# Mutating an antibody interface against an Actinomycetes toxin

The surface that this antibody Fv covers on its target, the toxin component of an Actinomycetes toxin-antitoxin system, consists of strands rich in hydrophobic side chains, bordered by helices and acidic loops. All structures and binding outcomes described here are computed, and none is measured.

Target sequence: MRIYRSAFKHGVAEANIETAVASSHRRFRIGEDPVRWLYLGSDTAGRFLEIITIMGDDGGETVIHAMKARKQYLDPTSARRRKRK

Starting Fv: VH: DVQLQESGPSLVKPSQTLSLTCSVTGDSRTSRSWSWIRKFPGNRLEYMGYVFSNFYAIYNPSLKSRISITRDTSKNQYYLDLNSVTTEDTATYYCANSNLRYWGQGTLVTVSA VL: DIVLTQSPATLSVTPGNSVSLSCRASQSVPKAVHWYQQKSHESPRLLIKAKNKPLSGIPSRFSGSGSGTDFTLSINSVETEDFGMYFCQQNIFPPYTFGGGTKLEIK

Co-folded model of the target and the binder:
Amino acid sequence: MRIYRSAFKHGVAEANIETAVASSHRRFRIGEDPVRWLYLGSDTAGRFLEIITIMGDDGGETVIHAMKARKQYLDPTSARRRKRK
Amino acid sequence: DVQLQESGPSLVKPSQTLSLTCSVTGDSRTSRSWSWIRKFPGNRLEYMGYVFSNFYAIYNPSLKSRISITRDTSKNQYYLDLNSVTTEDTATYYCANSNLRYWGQGTLVTVSA
Amino acid sequence: DIVLTQSPATLSVTPGNSVSLSCRASQSVPKAVHWYQQKSHESPRLLIKAKNKPLSGIPSRFSGSGSGTDFTLSINSVETEDFGMYFCQQNIFPPYTFGGGTKLEIK
Repeated sequence: MRIYRSAFKHGVAEANIETAVASSHRRFRIGEDPVRWLYLGSDTAGRFLEIITIMGDDGGETVIHAMKARKQYLDPTSARRRKRK
Repeated sequence: DVQLQESGPSLVKPSQTLSLTCSVTGDSRTSRSWSWIRKFPGNRLEYMGYVFSNFYAIYNPSLKSRISITRDTSKNQYYLDLNSVTTEDTATYYCANSNLRYWGQGTLVTVSA
Repeated sequence: DIVLTQSPATLSVTPGNSVSLSCRASQSVPKAVHWYQQKSHESPRLLIKAKNKPLSGIPSRFSGSGSGTDFTLSINSVETEDFGMYFCQQNIFPPYTFGGGTKLEIK
């Protein structure tokens, strides 16, 4: 799995990206053209990371984004309230 | 086909929160991600961000801390809130699906005293 | 941020002639750009995705090409319905960005 330089802009090291991808129980298809996956997994220190990949035409998967997961994604139902009607 | 329609105020005063609603009708079952885009005077387009389902959002860093995109899980509606607006936020606002294939008609929002 | 620079800003053409619209990225974009058309008083319309993949129903006179940092939208035998704004867009590296647009107008 390749990692673009942009994936490091939030200070998550390569080994932690690889560990979090490997530890993810599932991935979410969050976009298309290209196909885009979201992984929510733990790093080597047990911190929860959000990682985004894109699929190449050759079927290769490349990491483009990695950061410490925001707390709202640790309990998705508690963070998603409608603010107005 | 899928249809999107923006609704909300056309005039907002500086320092207030701009709040818009996107209503989705038609074959909306295929889309799980929804975007907001704006076009400034002078034809410059800016991708503001999107929400996936009801739990994950990505925002343009230029708008961070001012922007929130949320979805009502009981309705086919999703929302844009932009805090602390200035006259530079005057633009036509569009909602769209994640791959920008379906767009709303756009709504002009003017920010002025 | 990836800056997309479109040129020319305005392109005047007589219907029946062919044109090419340029989009240059400040960095290489491995999956290429997408192209949108926006006519007066309408919303943007996706024409070409991933450089050279037209959406269903897009006339065959529209085609896309390029690689790396340089991308082109070609319109063979421009028709009167083609006049309007054209935008390129990249969605690989956040923040996603649009080009400044090219206005295609009747000569």

Binder residues carry HC (heavy chain) or LC (light chain), and unprefixed residues belong to the target. Numbering is sequential along each chain. Each mutant is made from and compared with the baseline, the best design so far.

## 1. HC N54S and LC I92L

HC N54 grazes P76, while LC I92 rests against P34 and I54. The mutant is about level by the score, so the baseline stands. In a shifted pose, the serine has no steady contact and the leucine retains I54, suggesting that either aliphatic isomer fits.

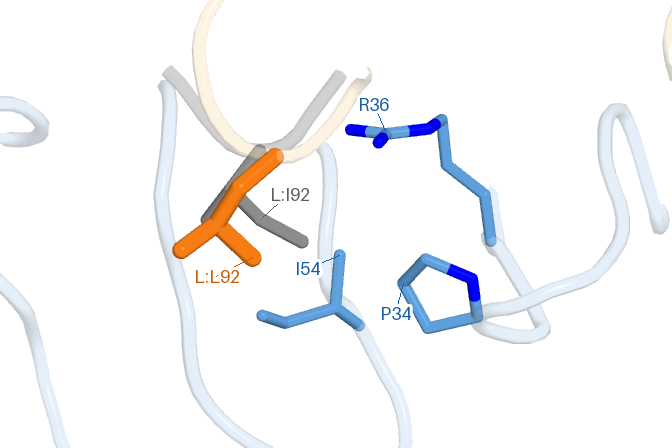
LC I92L near P34, R36 and I54, with the old side chain gray, the new one orange and target residues blue. Dashes in these pictures mark polar contacts in a single prediction; the text goes by what most predictions agree on, which may be fewer bonds.

## 2. HC A57V and LC A32F

HC A57 lightly touches R70 and Y73, and LC A32 has no steady partner. The pair is predicted to strengthen binding and becomes the baseline. The pose shifts, the HC V57 backbone hydrogen-bonds to R70 and Y73, and LC F32 lies against D33, P34 and I54. Both larger residues may fill underused space.

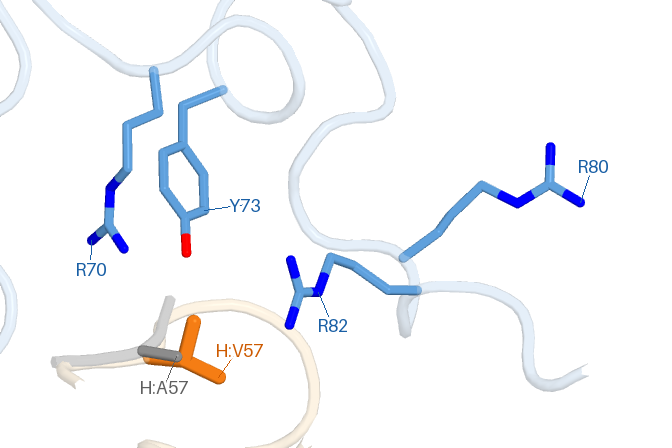
HC A57V with R70 and Y73.

## 3. HC F55W and LC K31T

HC F55 contacts F28, Y73 and A79, with a backbone hydrogen bond to Y73, while LC K31 forms a salt bridge with D57. Superior by the score, this mutant is carried forward. The tryptophan spans F28, L38, L40 and Y73, and its broader hydrophobic coverage plausibly outweighs the lost salt bridge.

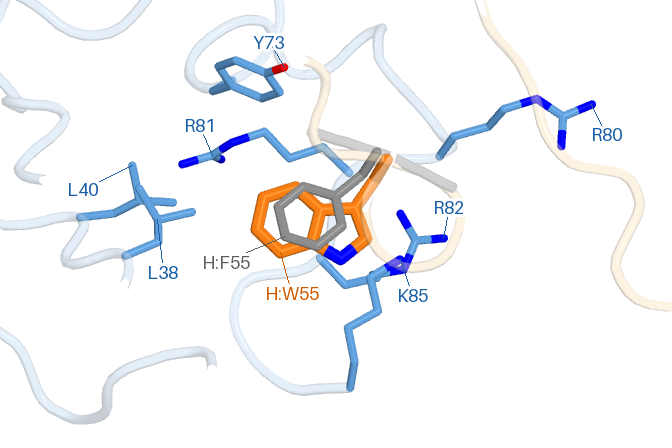
HC F55W with L38, L40 and Y73.

## 4. HC I58M, LC P30E and LC P94T

HC I58 skims I52 and R70, LC P30 leans on Y4, and LC P94 grazes K9. The combination is expected to enhance affinity and is adopted. The methionine reaches H65, while the threonine remains marginal. The glutamate pairs with R2 and hydrogen-bonds to Y4, a plausible but unisolated source of the gain.

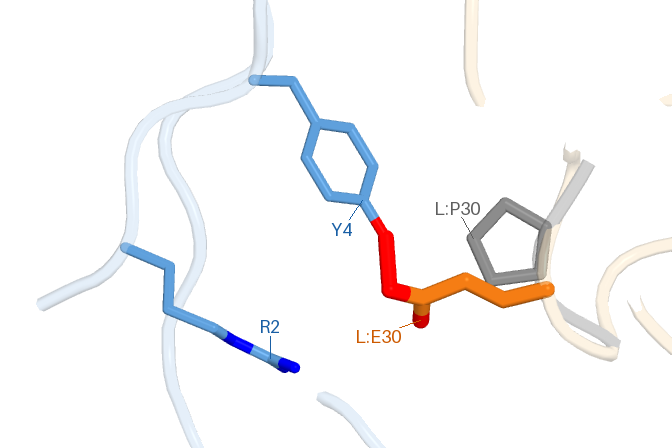
LC P30E with R2 and Y4.

## 5. LC H34R and LC Y96N

LC H34 hydrogen-bonds to the D33 backbone, and LC Y96 lies against R36 and hydrogen-bonds to it. Replacing them is predicted to weaken binding, so both stay. The arginine adds a salt bridge to D33, but the shorter asparagine scarcely reaches R36. That loss, with a pose shift that disturbs HC contacts at F28 and I30, may explain the decline.

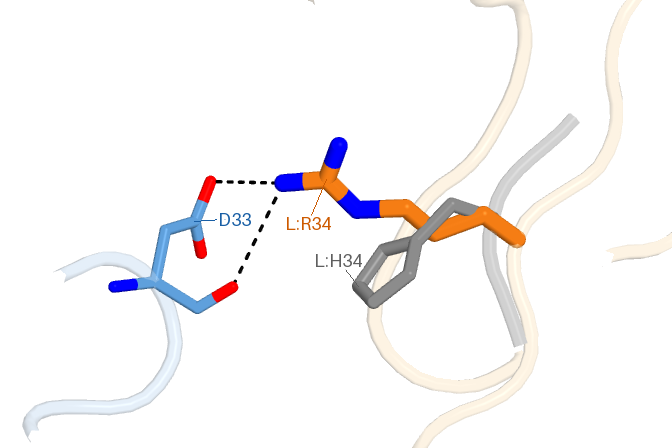
LC H34R with D33.

## 6. HC S33N and LC I92L

HC S33 hydrogen-bonds to the I30 backbone, while LC I92 touches P34 and I54. The mutant is inferior by the score and is set aside. The asparagine finds no steady partner, and CDR-H3 loses two existing hydrogen bonds to E32 and D33. Because the leucine keeps I54 and is tolerated in mutant 1, HC S33N is the likelier cause.

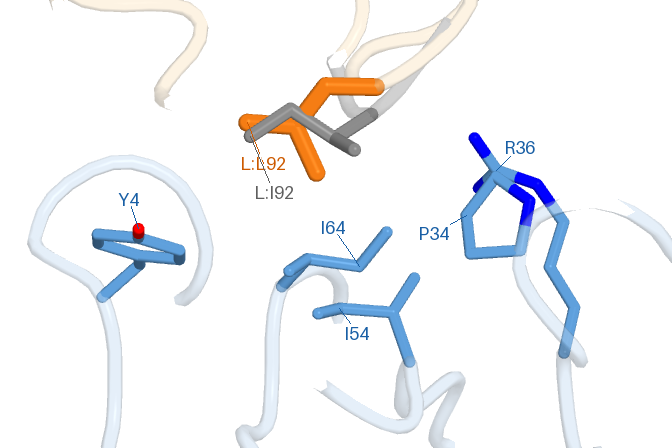
LC I92L with P34, R36 and I54.

## 7. HC S98K and LC T31Y

HC S98, in CDR-H3, hydrogen-bonds to E32, and LC T31 just reaches D57. These mutations are expected to reduce affinity and are dropped. Although the tyrosine bonds to the D57 backbone, the lysine sits near the positive R36, which loses its hydrogen bond with LC Y96. Charge repulsion is a likely reason.

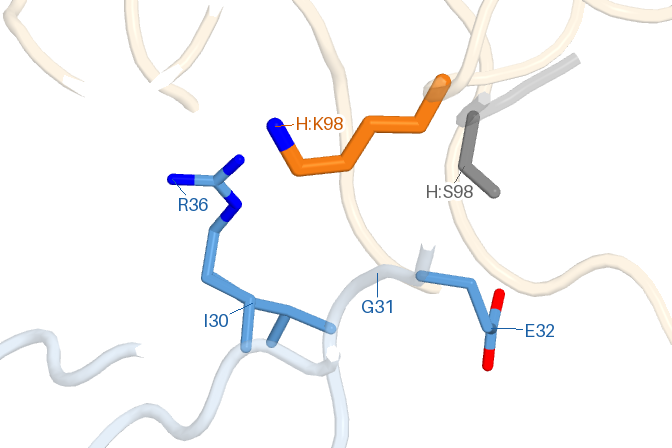
HC S98K with E32 and R36.

## 8. HC Y56N, HC S98D and LC F93V

HC Y56 sits against L38 and Y73 and hydrogen-bonds to E50, HC S98 bonds to E32, and LC F93 covers Y4 and S6. By the score, the mutant is inferior and the baseline holds. In a shifted pose, the asparagine turns to I30, the aspartate disengages and the valine keeps only Y4. Removing two aromatic rings probably sacrifices useful packing.

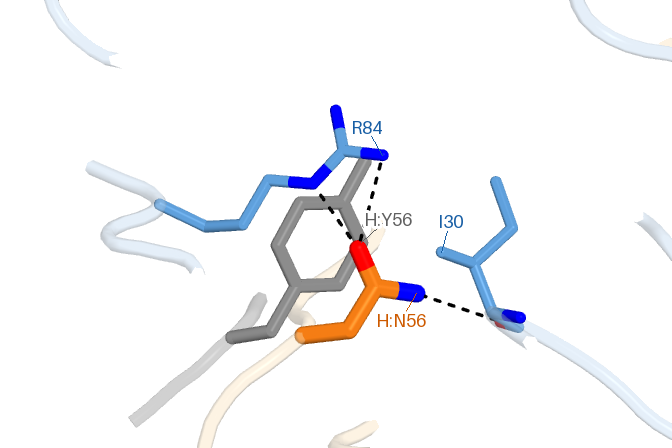
HC Y56N with I30 and R84, the old binder superposed on the new pose.

## 9. HC N99L and LC E30D

HC N99 touches E32 and hydrogen-bonds to D33, while LC E30 engages R2 and Y4. The pair is predicted to weaken binding greatly and is discarded. Leucine touches D33, but its side chain cannot hydrogen-bond, and aspartate seems too short to reach the glutamate's partners. HC contacts with F28 and I30 also lapse.

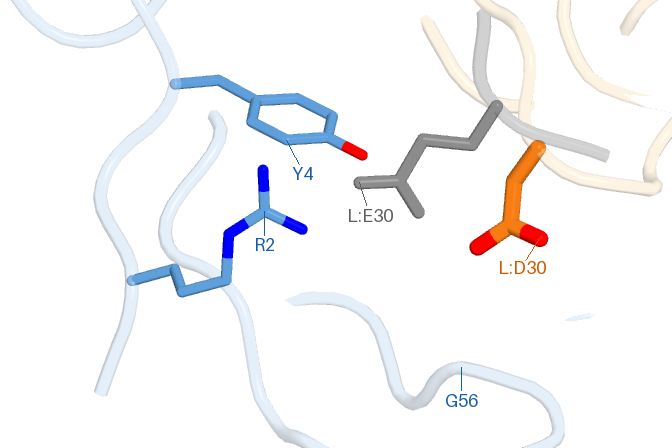
LC E30D with R2, Y4 and G56.

## 10. HC S33W and HC M58Y

HC S33 bonds to the I30 backbone, and HC M58 rests on H65. Enlarging both is expected to reduce affinity, so neither mutation is kept. The tryptophan preserves the bond and covers I30 and G31, but the tyrosine has no steady contact. The pose shifts and CDR-H3 loses hydrogen bonds, as in mutant 6, hinting that bulk at HC position 33 disturbs its neighbors.

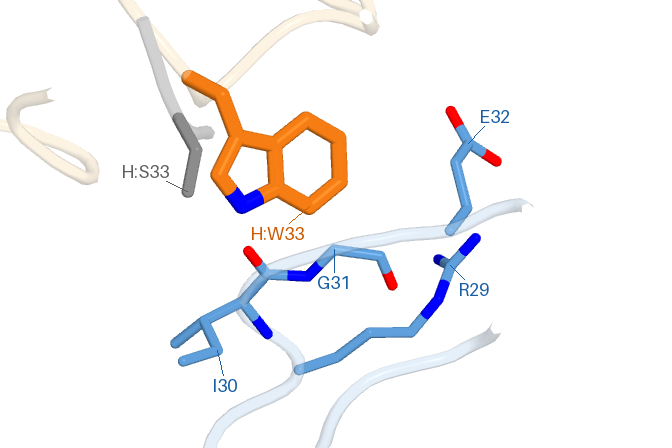
HC S33W with R29, I30, G31 and E32.

## 11. HC N99S and LC I92L

HC N99 contacts E32 and D33, while LC I92 meets P34 and I54. The result is inferior by the score, leaving the baseline unchanged. The leucine lies against Y4 and I54, whereas the serine retains only E32. Given mutant 1, losing contact with D33 seems the likelier cost.

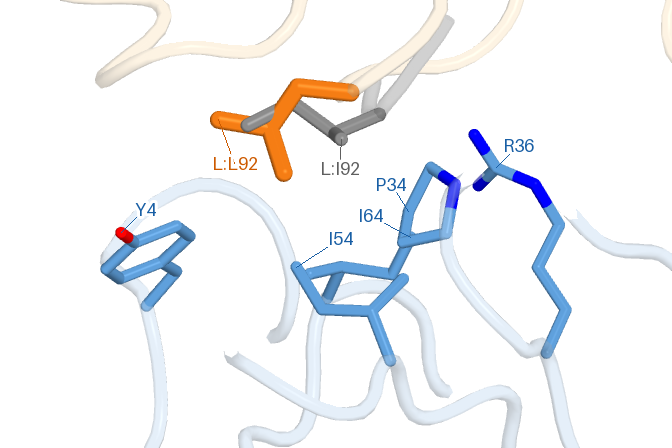
LC I92L with Y4, P34 and I54.

## 12. HC F52V and LC N91D

HC F52 covers F28 and I30, and LC N91 makes backbone-mediated hydrogen bonds with D33 and R36. Predicted affinity is essentially unchanged, and the baseline stays. In a shifted pose, the valine keeps only I30, while the aspartate gains a salt bridge to R36. This may offset the reduced packing and the hydrogen bonds lost by HC N99 and LC E30.

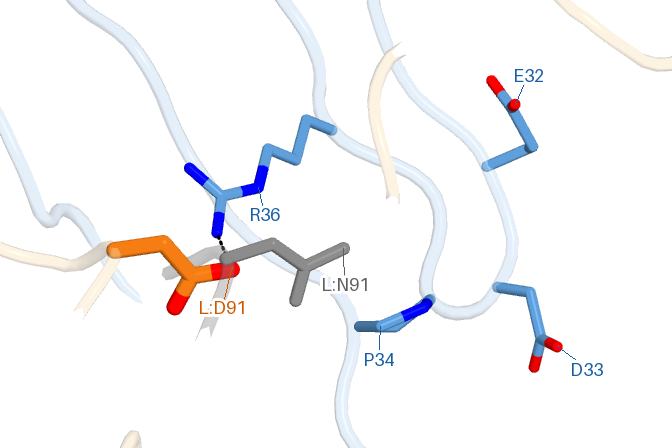
LC N91D with D33, P34 and R36.

## 13. HC R29D and LC P95V

Neither HC R29 in CDR-H1 nor LC P95 in CDR-L3 touches the target steadily. Mutating them is predicted to strengthen binding, giving a new baseline. The new residues also lack steady contacts, so any explanation is indirect. Removing the proline may let CDR-L3 settle differently, since LC F93 gains I64 and a backbone hydrogen bond to R36, and LC T94 reaches H65.

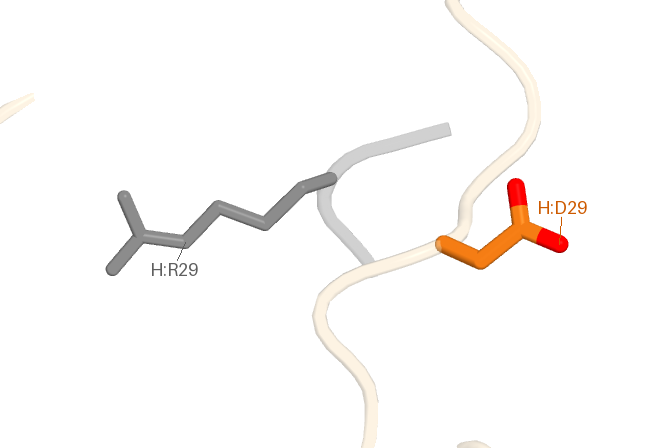
HC R29D, the old binder superposed on the new pose, with no target residue near enough to draw.

## 14. HC W55E and LC T31P

HC W55 spans F28, L38, L40 and Y73, whereas LC T31 only grazes D57. Far inferior by the score, the mutant is rejected. The glutamate leaves the hydrophobic patch for R81, and the proline remains marginal. Uncovering that patch is probably the main penalty, although proline could also distort CDR-L1.

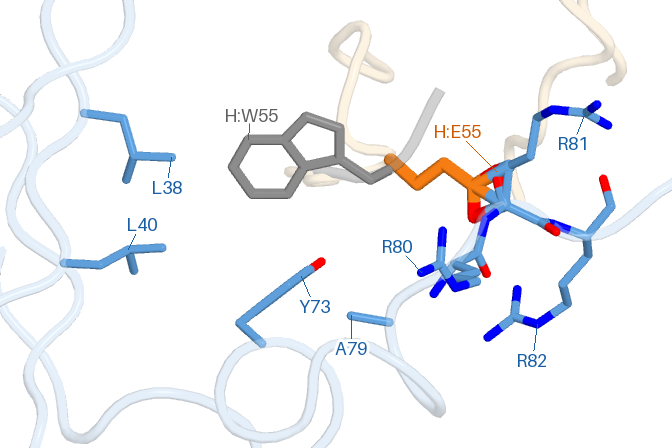
HC W55E with L38, L40, Y73 and R81.

## 15. HC N54W, HC M58W and LC E30W

HC N54 has no steady partner, HC M58 now skims E50, I52, H65 and R70, and LC E30 hydrogen-bonds to Y4. The three tryptophans are expected to reduce affinity and are not retained. HC W54 reaches A79 and R80, HC W58 makes no steady contact, and LC W30 trades Y4 for I54 and T62. It may displace LC F32, which loses I54.

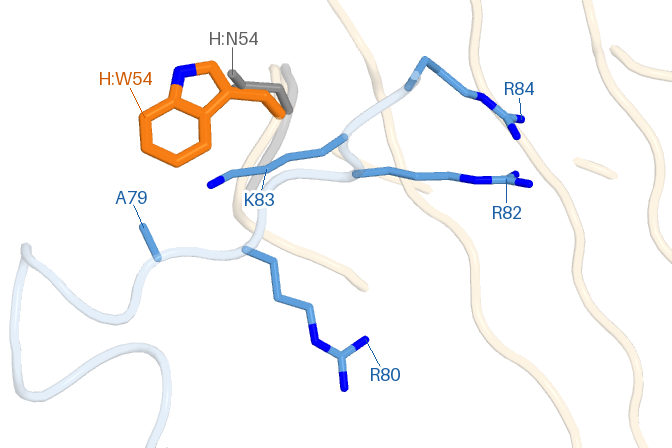
HC N54W with A79 and R80.

## 16. HC N99R, LC K53H and LC I92Q

HC N99 contacts E32 and D33, LC K53 pairs with D57, and LC I92 now rests on Y4. This set is predicted to weaken binding sharply, so the baseline remains. The histidine loses D57, yet the arginine forms salt bridges with E32 and D33, and the glutamine hydrogen-bonds to Y4. The contacts do not readily explain so large a decline.

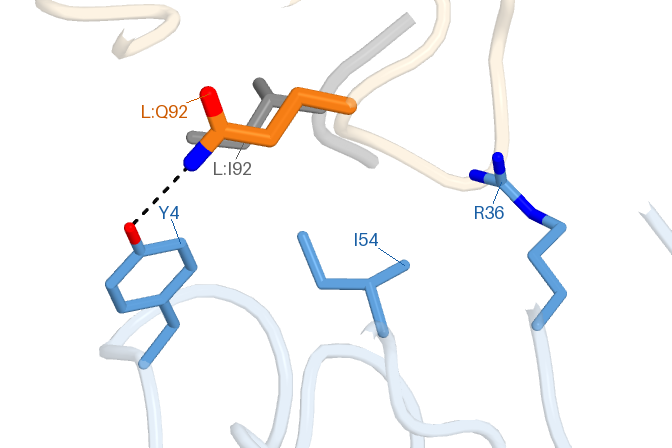
LC I92Q with Y4, R36 and I54.

## 17. HC N99V, LC N91K and LC Y96N

HC N99 and LC N91 hydrogen-bond to D33, while LC N91 and LC Y96 bond to R36. The mutant is markedly inferior by the score and is discarded. The valine keeps only E32, the lysine switches from the D33 backbone to that of E32, and the asparagine hardly reaches R36. Disrupting this polar network while adding positive charge near R36 probably contributes.

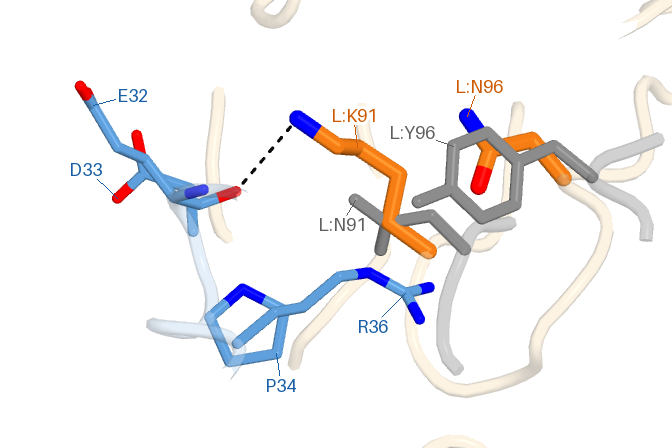
LC N91K and LC Y96N with E32, D33 and R36.

## 18. LC S28D and LC T31G

In CDR-L1, LC S28 has no steady contact and LC T31 brushes D57. The mutations are expected to reduce affinity and are not adopted. The aspartate grazes Y4, the glycine disengages, and LC F32 exchanges I54 for G56. A loop loosened by glycine is one possible cause.

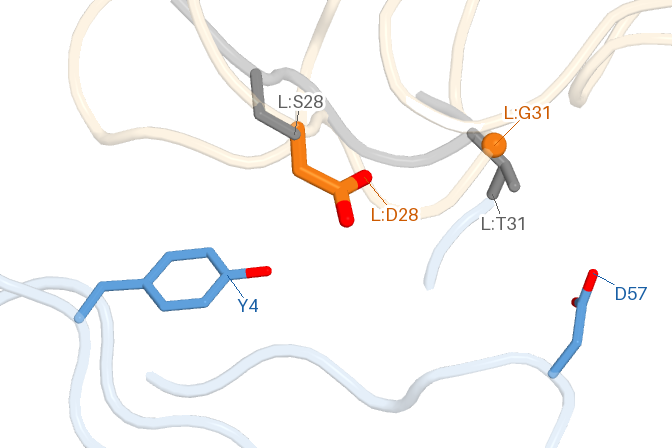
LC S28D and LC T31G with Y4 and D57.

## What the target asks of a binder

Mutant 13 is the best design overall, far superior to the start by the score and with a confidently predicted interface. It carries HC R29D, HC F55W, HC A57V and HC I58M, together with LC P30E, LC K31T, LC A32F, LC P94T and LC P95V.

Final Fv: VH: DVQLQESGPSLVKPSQTLSLTCSVTGDSDTSRSWSWIRKFPGNRLEYMGYVFSNWYVMYNPSLKSRISITRDTSKNQYYLDLNSVTTEDTATYYCANSNLRYWGQGTLVTVSA VL: DIVLTQSPATLSVTPGNSVSLSCRASQSVETFVHWYQQKSHESPRLLIKAKNKPLSGIPSRFSGSGSGTDFTLSINSVETEDFGMYFCQQNIFTVYTFGGGTKLEIK

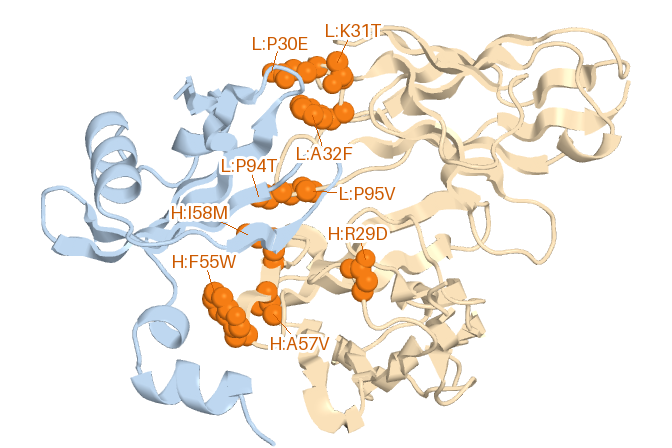
The final complex, with the target pale blue, the binder pale orange and side chains that differ from the start as orange spheres.

Because every mutant combines mutations, preferences at single positions remain inferences. The predictions favor aromatic rings over the hydrophobic surfaces: HC W55 on F28, L38, L40 and Y73, HC Y56 alongside with a hydrogen bond to E50, LC F32 on P34 and I54, and LC F93 on Y4 and I64. They also favor HC V57, whose backbone bonds to R70 and Y73, and possibly valine over proline at LC position 95.

Around E32, D33 and R36, the predictions favor compact polar residues at HC S33, HC S98, HC N99 and LC N91, supported by LC H34, LC K49 and LC Y96. Elsewhere, LC E30 suits Y4 and LC K53 complements D57. They disfavor an acid on the hydrophobic patch, lysine near R36, smaller substitutes for HC Y56 or LC Y96, added bulk at HC positions 33 and 58, and every tested replacement of HC N99.